Design review of a minibinder against molybdenum cofactor biosynthesis protein B

Target, from Bacillales (possibly a single domain of the protein): MHHSNDVVHATIAIVTLSDTRTVAEDKSGQLIRQLIDDRHKVGSYTLIPDDPQLLTSNLLELVADPEIDVILCNGGTGMSKRDYTYATIKPLLDKELVGFGEQFRQQSYKEIGVKGLFSNAIAGTINETALFALPGSSNAVKLGMETFILPMLPHLLGELRK

Starting binder, 83 residues: MFDRDEFYDLAAEAVREAVEAREAGLSEEEALDRAYEEGRDDDERFRRNEDRLRRVAPVLFRLVTDGDIDPDEFARELRERFR

Computed backbone of the complex, before any changes:
């Protein structure tokens, strides 16, 4: 893998959390795959219900896999009782990219007004693996991937591999 | 070929041993290092899975010591939910 901040090729695991979406209905997971297709590789795709034990188990297996560089989660980040993703991921992180969620919410506010304040997002690392979680809507995935995640990956992965 | 059952048994064993060492007064880092050295010396299963174990054991150890999960329950859940 090239270590330049300008070029990186990552193997990415996609995790969709939804009680209701099927694989065919997972437009946000499909959009993530489309957005990374030419530059990176999808190493796995998993669709699980909004369940903190399932999420934790899936994340730990992915962190154990030396072939996975990045884990991209979408869904389960809202304010309902079934929204476990943020609370499940936060204690798992070795290092949090503090401010990622604040910047995400700031851009979301510019696009959709006060509803953007409900857009929980988190980023960080576990060991040598980068982890991101976004809201499950296609608009949130597009914002998160295009504005923040894809542009920062060369630098972030370069730092993890020092 | 990667053997999930073997890996999850090893992960549970290593974390359990590290938790015991932590309770005996070792730091987290010392406890994990001791578990790794014991596994490497005497267990070919460990040598086959060492890279994966080193990547996951610290986070699993933290989850167990914080009271979030039981290491034996973790290993059983992973075997049943992942194929």
């Amino acid at each position: 893998m090239h270590h330049s901040n300008d070029v990186v090729h990552a193997t990415i695991a996609i995790v969709t959390l939804s009680d209701t979406r099927t694989v065919a209905e997972d437009k946000s997971g499909q959009l993530i795959r489309q957005l990374i297709d030419d530059r990176h590789k999808v190493g796995s795709y998993t669709l699980i219900p909004d369940d903190p034990q399932l999420l934790t188990s899936n994340l730990l297996e992915l962190v154990a896999d030396p072939e996975i560089d990045v884990i991209l989660c979408n869904g389960g980040t809202g304010m309902s009782k079934r929204d476990y993703t943020y609370a499940t991921i936060k204690p798992l992180l070795d290092k949090e990219l503090v401010g990622f969620g604040e910047q995400f919410r700031q851009q979301s506010y510019k696009e959709i007004g006060v509803k953007g304040l409900f857009s929980n997002a988190i980023a960080g690392t576990i060991n040598e693996t980068a982890l991101f979680a976004l809201p499950g809507s296609s608009n949130a995935v597009k914002l998160g991937m295009e504005t923040f995640i894809l542009p920062m990956l060369p630098h972030l992965l370069g730092e993890l591999r020092k | 070929m990667f053997d999930r059952d073997e890996f999850y048994d090893l992960a549970a064993e290593a974390v359990r041993e590290a938790v015991e060492a932590r309770e005996a007064g070792l730091s987290e880092e010392e406890a994990l290092d001791r578990a790794y050295e014991e596994g490497r010396d005497d267990d070919e299963r460990f040598r086959r899975n060492e890279d994966r174990l080193r990547r996951v054991a610290p986070v699993l150890f933290r989850l167990v010591t914080d009271g979030d999960i039981d290491p034996d329950e973790f290993a059983r859940e992973l075997r049943e939910r992942f194929r």

The site centred on the target helix running from Q53 to A64, together with the following loop and two neighbouring stretches, L92 to D94 and I126 to T129. Binder helix 3 laid V56, V59 and L63 on a hydrophobic patch formed by target L60, L92 and I126, while its R55 reached target E128 and T129. Helices 1 and 4 flanked it along the target helix. All structures and binding outcomes here were computed, and none was measured. Each candidate was compared with the best so far, called the working design, and all substitutions were in the binder.

1. Introduced into the binder, R81A+F82L gave a lower predicted affinity. Binder R81 had rested against target L54, and F82 against target S57, N58 and E61. The candidate could not be placed reliably. Shortening both side chains may have loosened the end of helix 4, but their effects could not be separated.

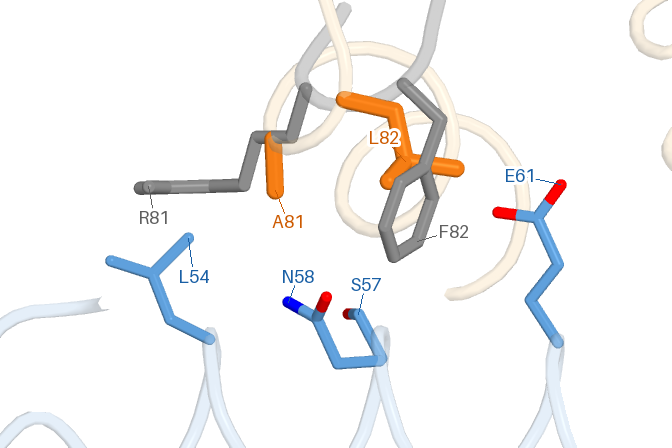
R81A+F82L laid onto the earlier pose beside target L54, S57, N58 and E61, with old side chains gray, new ones orange and target residues blue. Here and below, any dashes link polar atoms that lie close in one sampled model; the discussion ignores those that don't recur across predictions.

2. The F2D+F82Y variant was predicted to bind far more weakly, and its position on the target was uncertain. Binder F2 had only grazed target E61, so aspartate may have brought like charges together. Tyrosine also added a hydroxyl to a ring already in contact with the target helix.

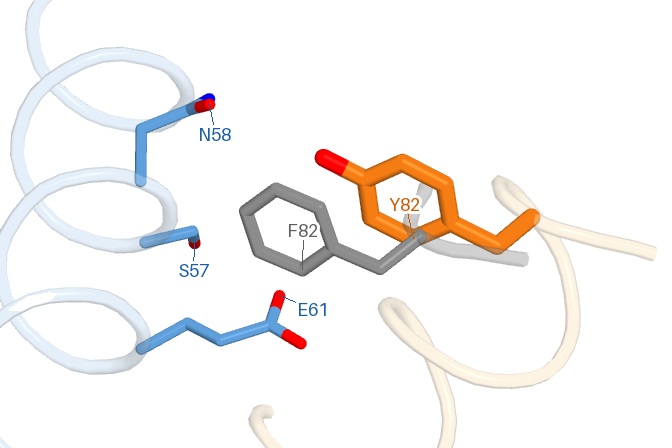
F82Y laid onto the earlier pose, with target S57, N58 and E61.

3. The computed outcome of R55H+F82R was a large loss, with no dependable binding mode. Binder R55 had lain along target A64 to P66, hydrogen-bonded to target T129 and the V63 backbone, and formed a salt bridge with target E128. Histidine, shorter and mostly neutral, probably could not span that network, although the new charge at 82 may also have mattered.

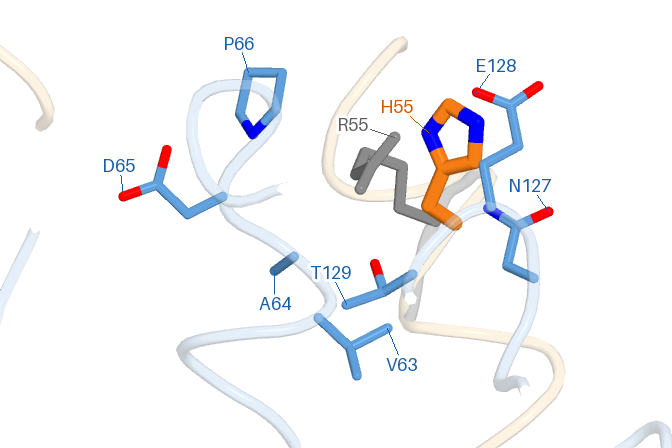
R55H laid onto the earlier pose, with target V63 to P66 and N127 to T129.

4. R52L+R55K sharply reduced the predicted affinity, and the complex was again poorly defined. Binder R52 had covered target A64 and P66, which the shorter leucine might not reach. Lysine kept the charge at 55 but lacked the flat guanidinium group that lets arginine donate hydrogen bonds in several directions.

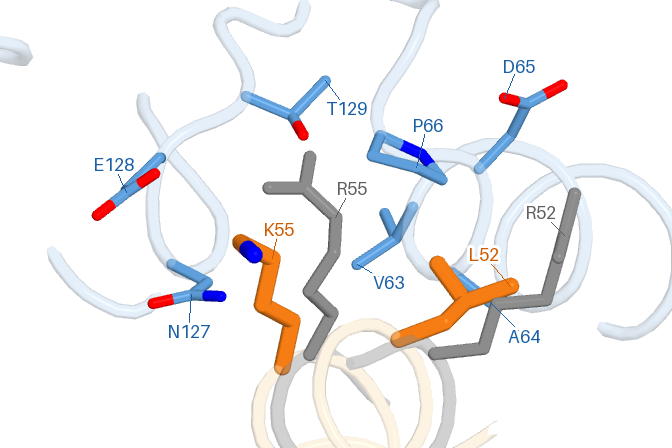
R52L+R55K laid onto the earlier pose, with target V63 to P66 and N127 to T129.

5. The F2M+R54Q variant was expected to bind more weakly than the working design. Binder F2 and R54 had brushed target E61 and N127 respectively, and neither replacement kept a consistent contact. Binder V56 also lost touch with target L60, suggesting that changes at the rim had disturbed the centre.

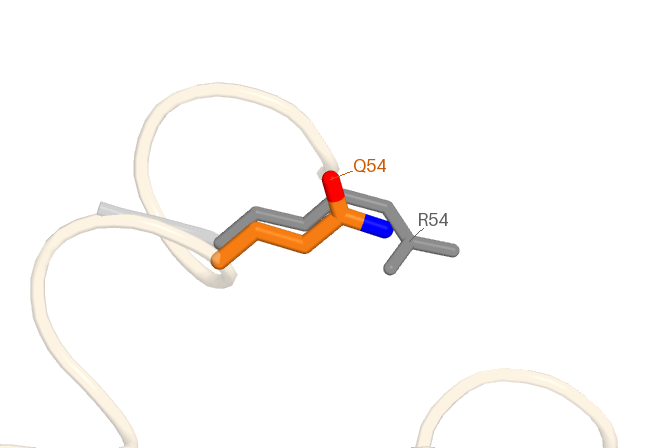
R54Q, with no target residue close enough to draw.

6. The modelled outcome of Y8W+D66L was an improvement. Binder Y8 had offered only a hydrogen bond to target E61. Tryptophan kept such a bond and also lay against target L60 and E61, as suits a large ring with an NH donor. On helix 4, F74 gained contact with target S57, while F82 drew back from target S57 and N58. Position 66 had no consistent target contact with either residue, so W8 was the likelier contributor, though it was not tested alone. This became the working design.

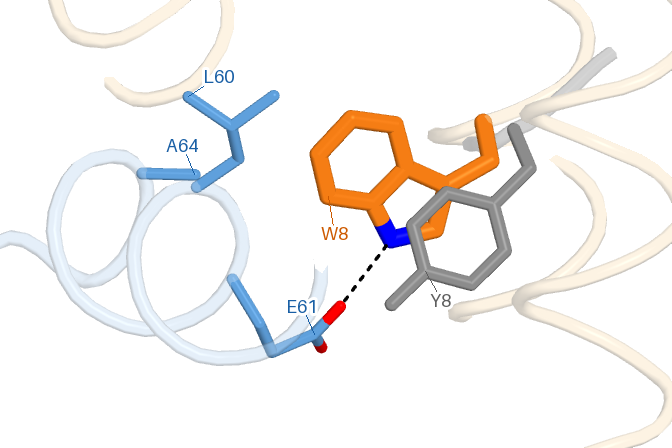
Y8W with target L60, E61 and A64.

7. With R55F+R81N, predicted affinity fell steeply and no trustworthy placement emerged. In the working design, binder R55 also bonded to target N127 and the I68 backbone, and R81 hydrogen-bonded to target S57. A phenyl ring could supply neither the side-chain hydrogen bonds nor the charge at 55, and asparagine may have been too short at 81.

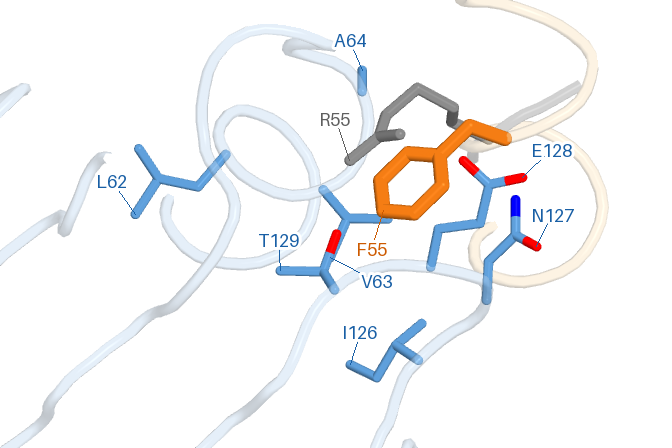
R55F laid onto the earlier pose, with target L62 to A64 and I126 to T129.

8. The R4F+R52Q variant was predicted to bind much more weakly, and its docking was unresolved. It gave up the salt bridge from binder R4 to target E61 and replaced the arginine lying over target A64 and P66. Removing two positive charges plausibly suited this acidic surface poorly.

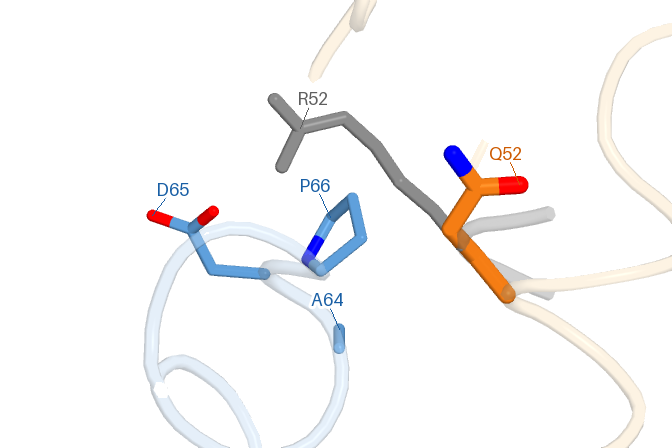
R52Q with target A64, D65 and P66.

9. For F74L+R81H, the computed outcome was a loss. Binder F74 had touched target S57 and L60, whereas leucine held neither. Histidine at 81 stayed against target L54 but dropped the hydrogen bond to target S57. Binder L60 newly met target L60, and F82 returned to target S57 and N58, but these gains apparently did not make up for the shorter side chains.

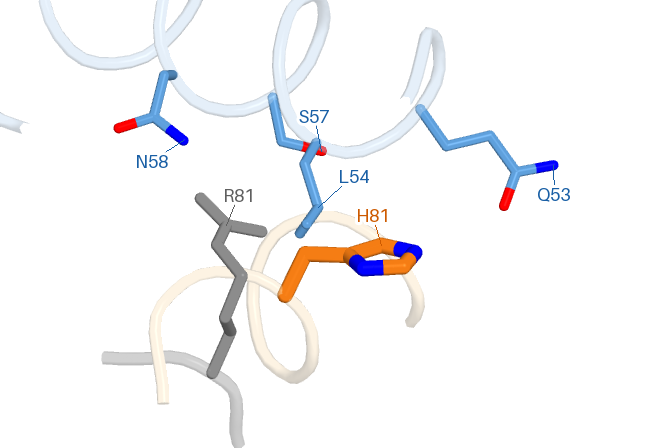
R81H with target Q53, L54, S57 and N58.

10. Introducing F7W+R55N lowered the predicted affinity. Tryptophan at 7 sat on target A64, just as phenylalanine had. Asparagine at 55 hydrogen-bonded to target N127 and the A64 backbone but lost arginine's links to target E128 and T129, the likelier cause of the decline. Binder R52 gained contact with target D65, and R81 a salt bridge to target D51, without rescuing the candidate.

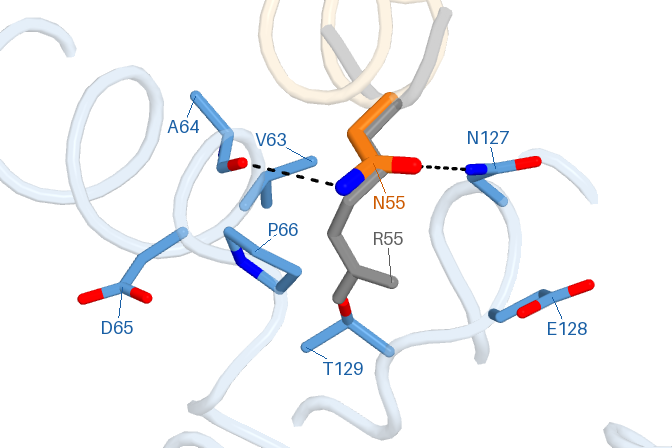
R55N with target V63 to P66 and N127 to T129.

11. The L63D+L78F variant was expected to bind far more weakly. Binder L63 had leaned on target L92, which aspartate scarcely reached, and binder V59 lost that contact too. Phenylalanine at 78 pressed on target E61, which leucine had only skimmed, while W8 lost its hydrogen bond to the same residue. A carboxylate beside the hydrophobic patch and crowding at target E61 were both plausible penalties.

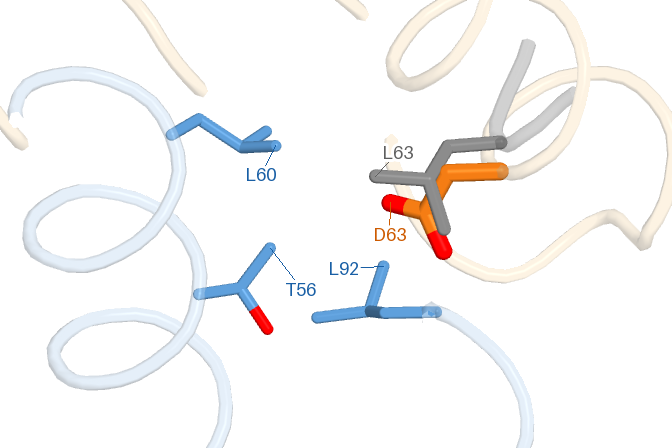
L63D with target T56, L60 and L92.

12. The predicted outcome of D51E+F82L was a large improvement. Binder D51 had made no consistent contact, but the longer glutamate reached target P66. Nearby, R52 formed a salt bridge with target D65, and R55 bonded to that residue's backbone. Leucine at 82 settled against target S57, N58 and E61, where phenylalanine had by then been making only slight contact, although F74 lost target S57. Both ends of the interface seemed to fit better, so neither substitution could take sole credit. Both were carried forward. The result also cast suspicion on R81A in candidate 1, albeit in a different background.

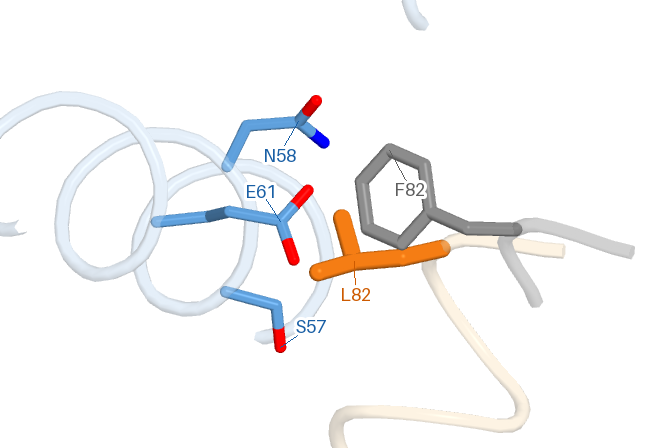
F82L with target S57, N58 and E61.

13. M1G+R76E gave a reduced affinity in the model. Neither position touched the target consistently, before or after, so the contacts did not explain the result.

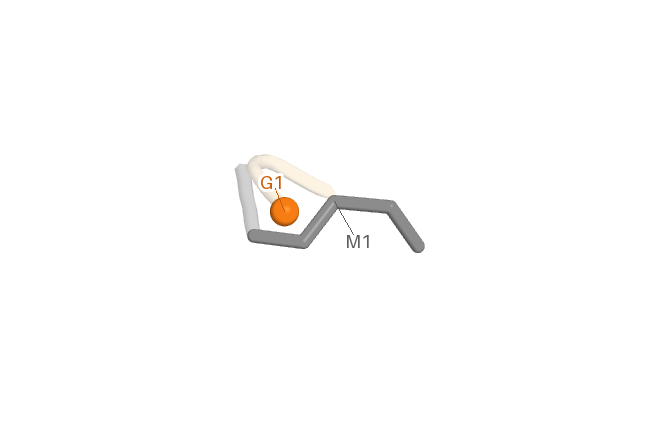
M1G, with no target residue near enough to show.

14. The R4I+L63I variant was predicted to bind less well than the working design. Isoleucine at 63 preserved leucine's contacts with target L60 and L92. Isoleucine at 4 gave up the salt bridge to target E61, and binder W8 lost its hydrogen bond there as well. The decline probably arose from leaving that carboxylate without its partners.

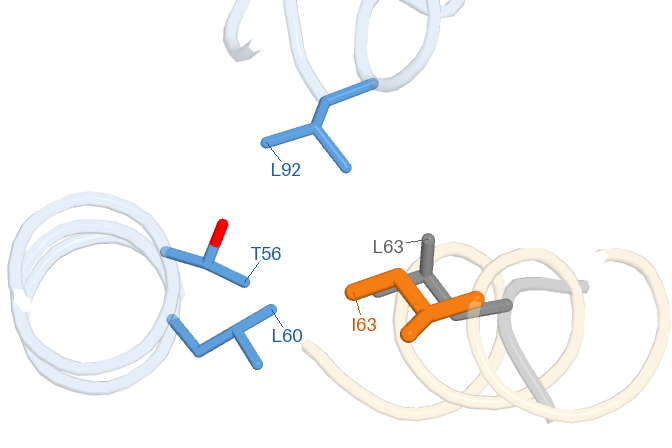
L63I with target T56, L60 and L92.

15. The computed outcome of E28V+R81A was a large loss. Position 28 stayed clear of the target. Binder R81 had stretched across target Q53, L54 and S57 and hydrogen-bonded to Q53, whereas alanine hardly reached them. Binder F74 also left target L60, and R55 traded its bonds to the target D65 and I68 backbones for one to A64. This suggested that R81 helped seat the whole binder, though E28V could have affected the fold.

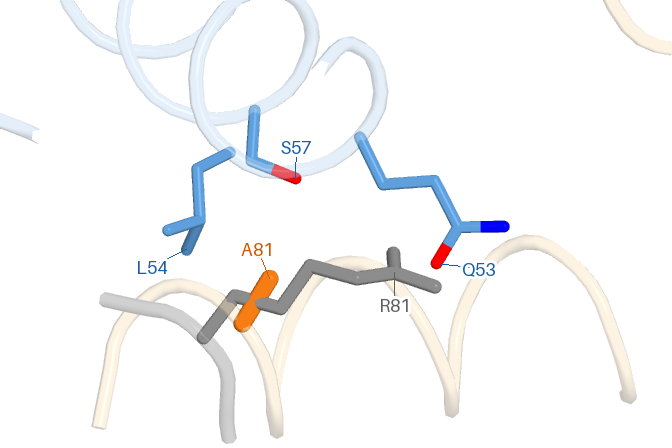
R81A with target Q53, L54 and S57.

16. Introduced into the binder, R22H+D72F raised the predicted affinity. Neither position had a consistent target contact with its old or new side chain, leaving the gain unexplained by the interface. Both substitutions were kept.

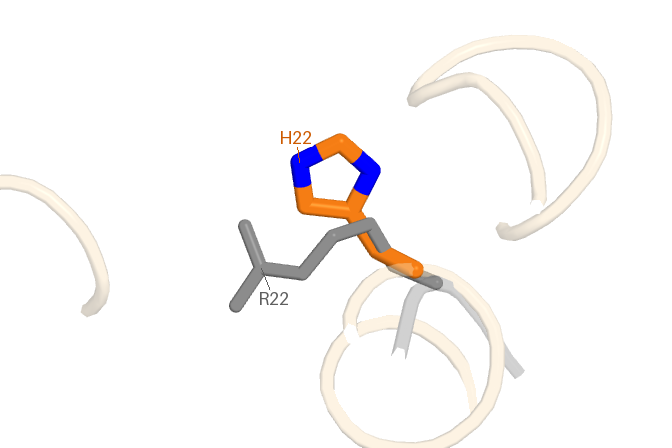
R22H, with no target residue within drawing range.

Candidate 16 was the best overall, carrying Y8W+R22H+D51E+D66L+D72F+F82L. Its interface was modelled with confidence, and it was predicted to bind far better than the starting binder.

Final binder: MFDRDEFWDLAAEAVREAVEAHEAGLSEEEALDRAYEEGRDDDERFRRNEERLRRVAPVLFRLVTLGDIDPFEFARELRERLR

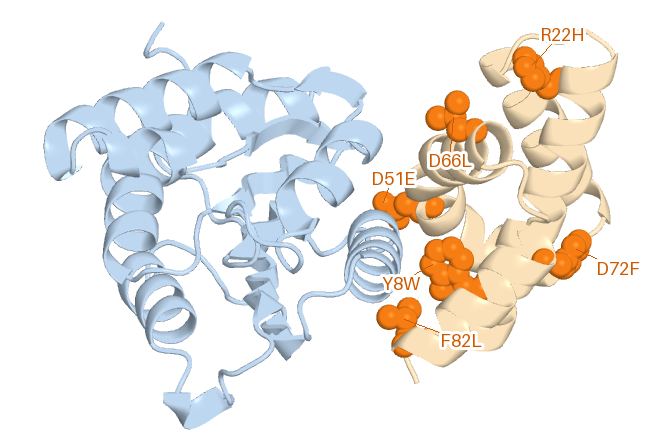
The whole final complex, with the target pale blue, the binder pale orange and side chains that differ from the start shown as orange spheres.

Because substitutions always came in pairs, preferences at single positions remained inferences. The predictions favored a hydrophobic centre, with binder V56, V59, L63 and F74 covering target L60, L92 and I126. Around it they favored long, positive side chains: R55 tying the target's V63 to I68 stretch to E128 and T129, R52 meeting target D65, R4 meeting target E61, and R81 spanning target Q53 to S57. Binder R62 kept its salt bridge to target D94 but was never varied. The best designs also had tryptophan at 8 to serve target L60 and E61 together, glutamate at 51 to reach target P66, and leucine at 82 against the target helix. The predictions argued against replacing the arginines at 4, 52, 55 and 81, even with lysine at 55. They also disfavored candidates that put a charge at 63, shrank F74, enlarged L78, or placed tyrosine or arginine at 82.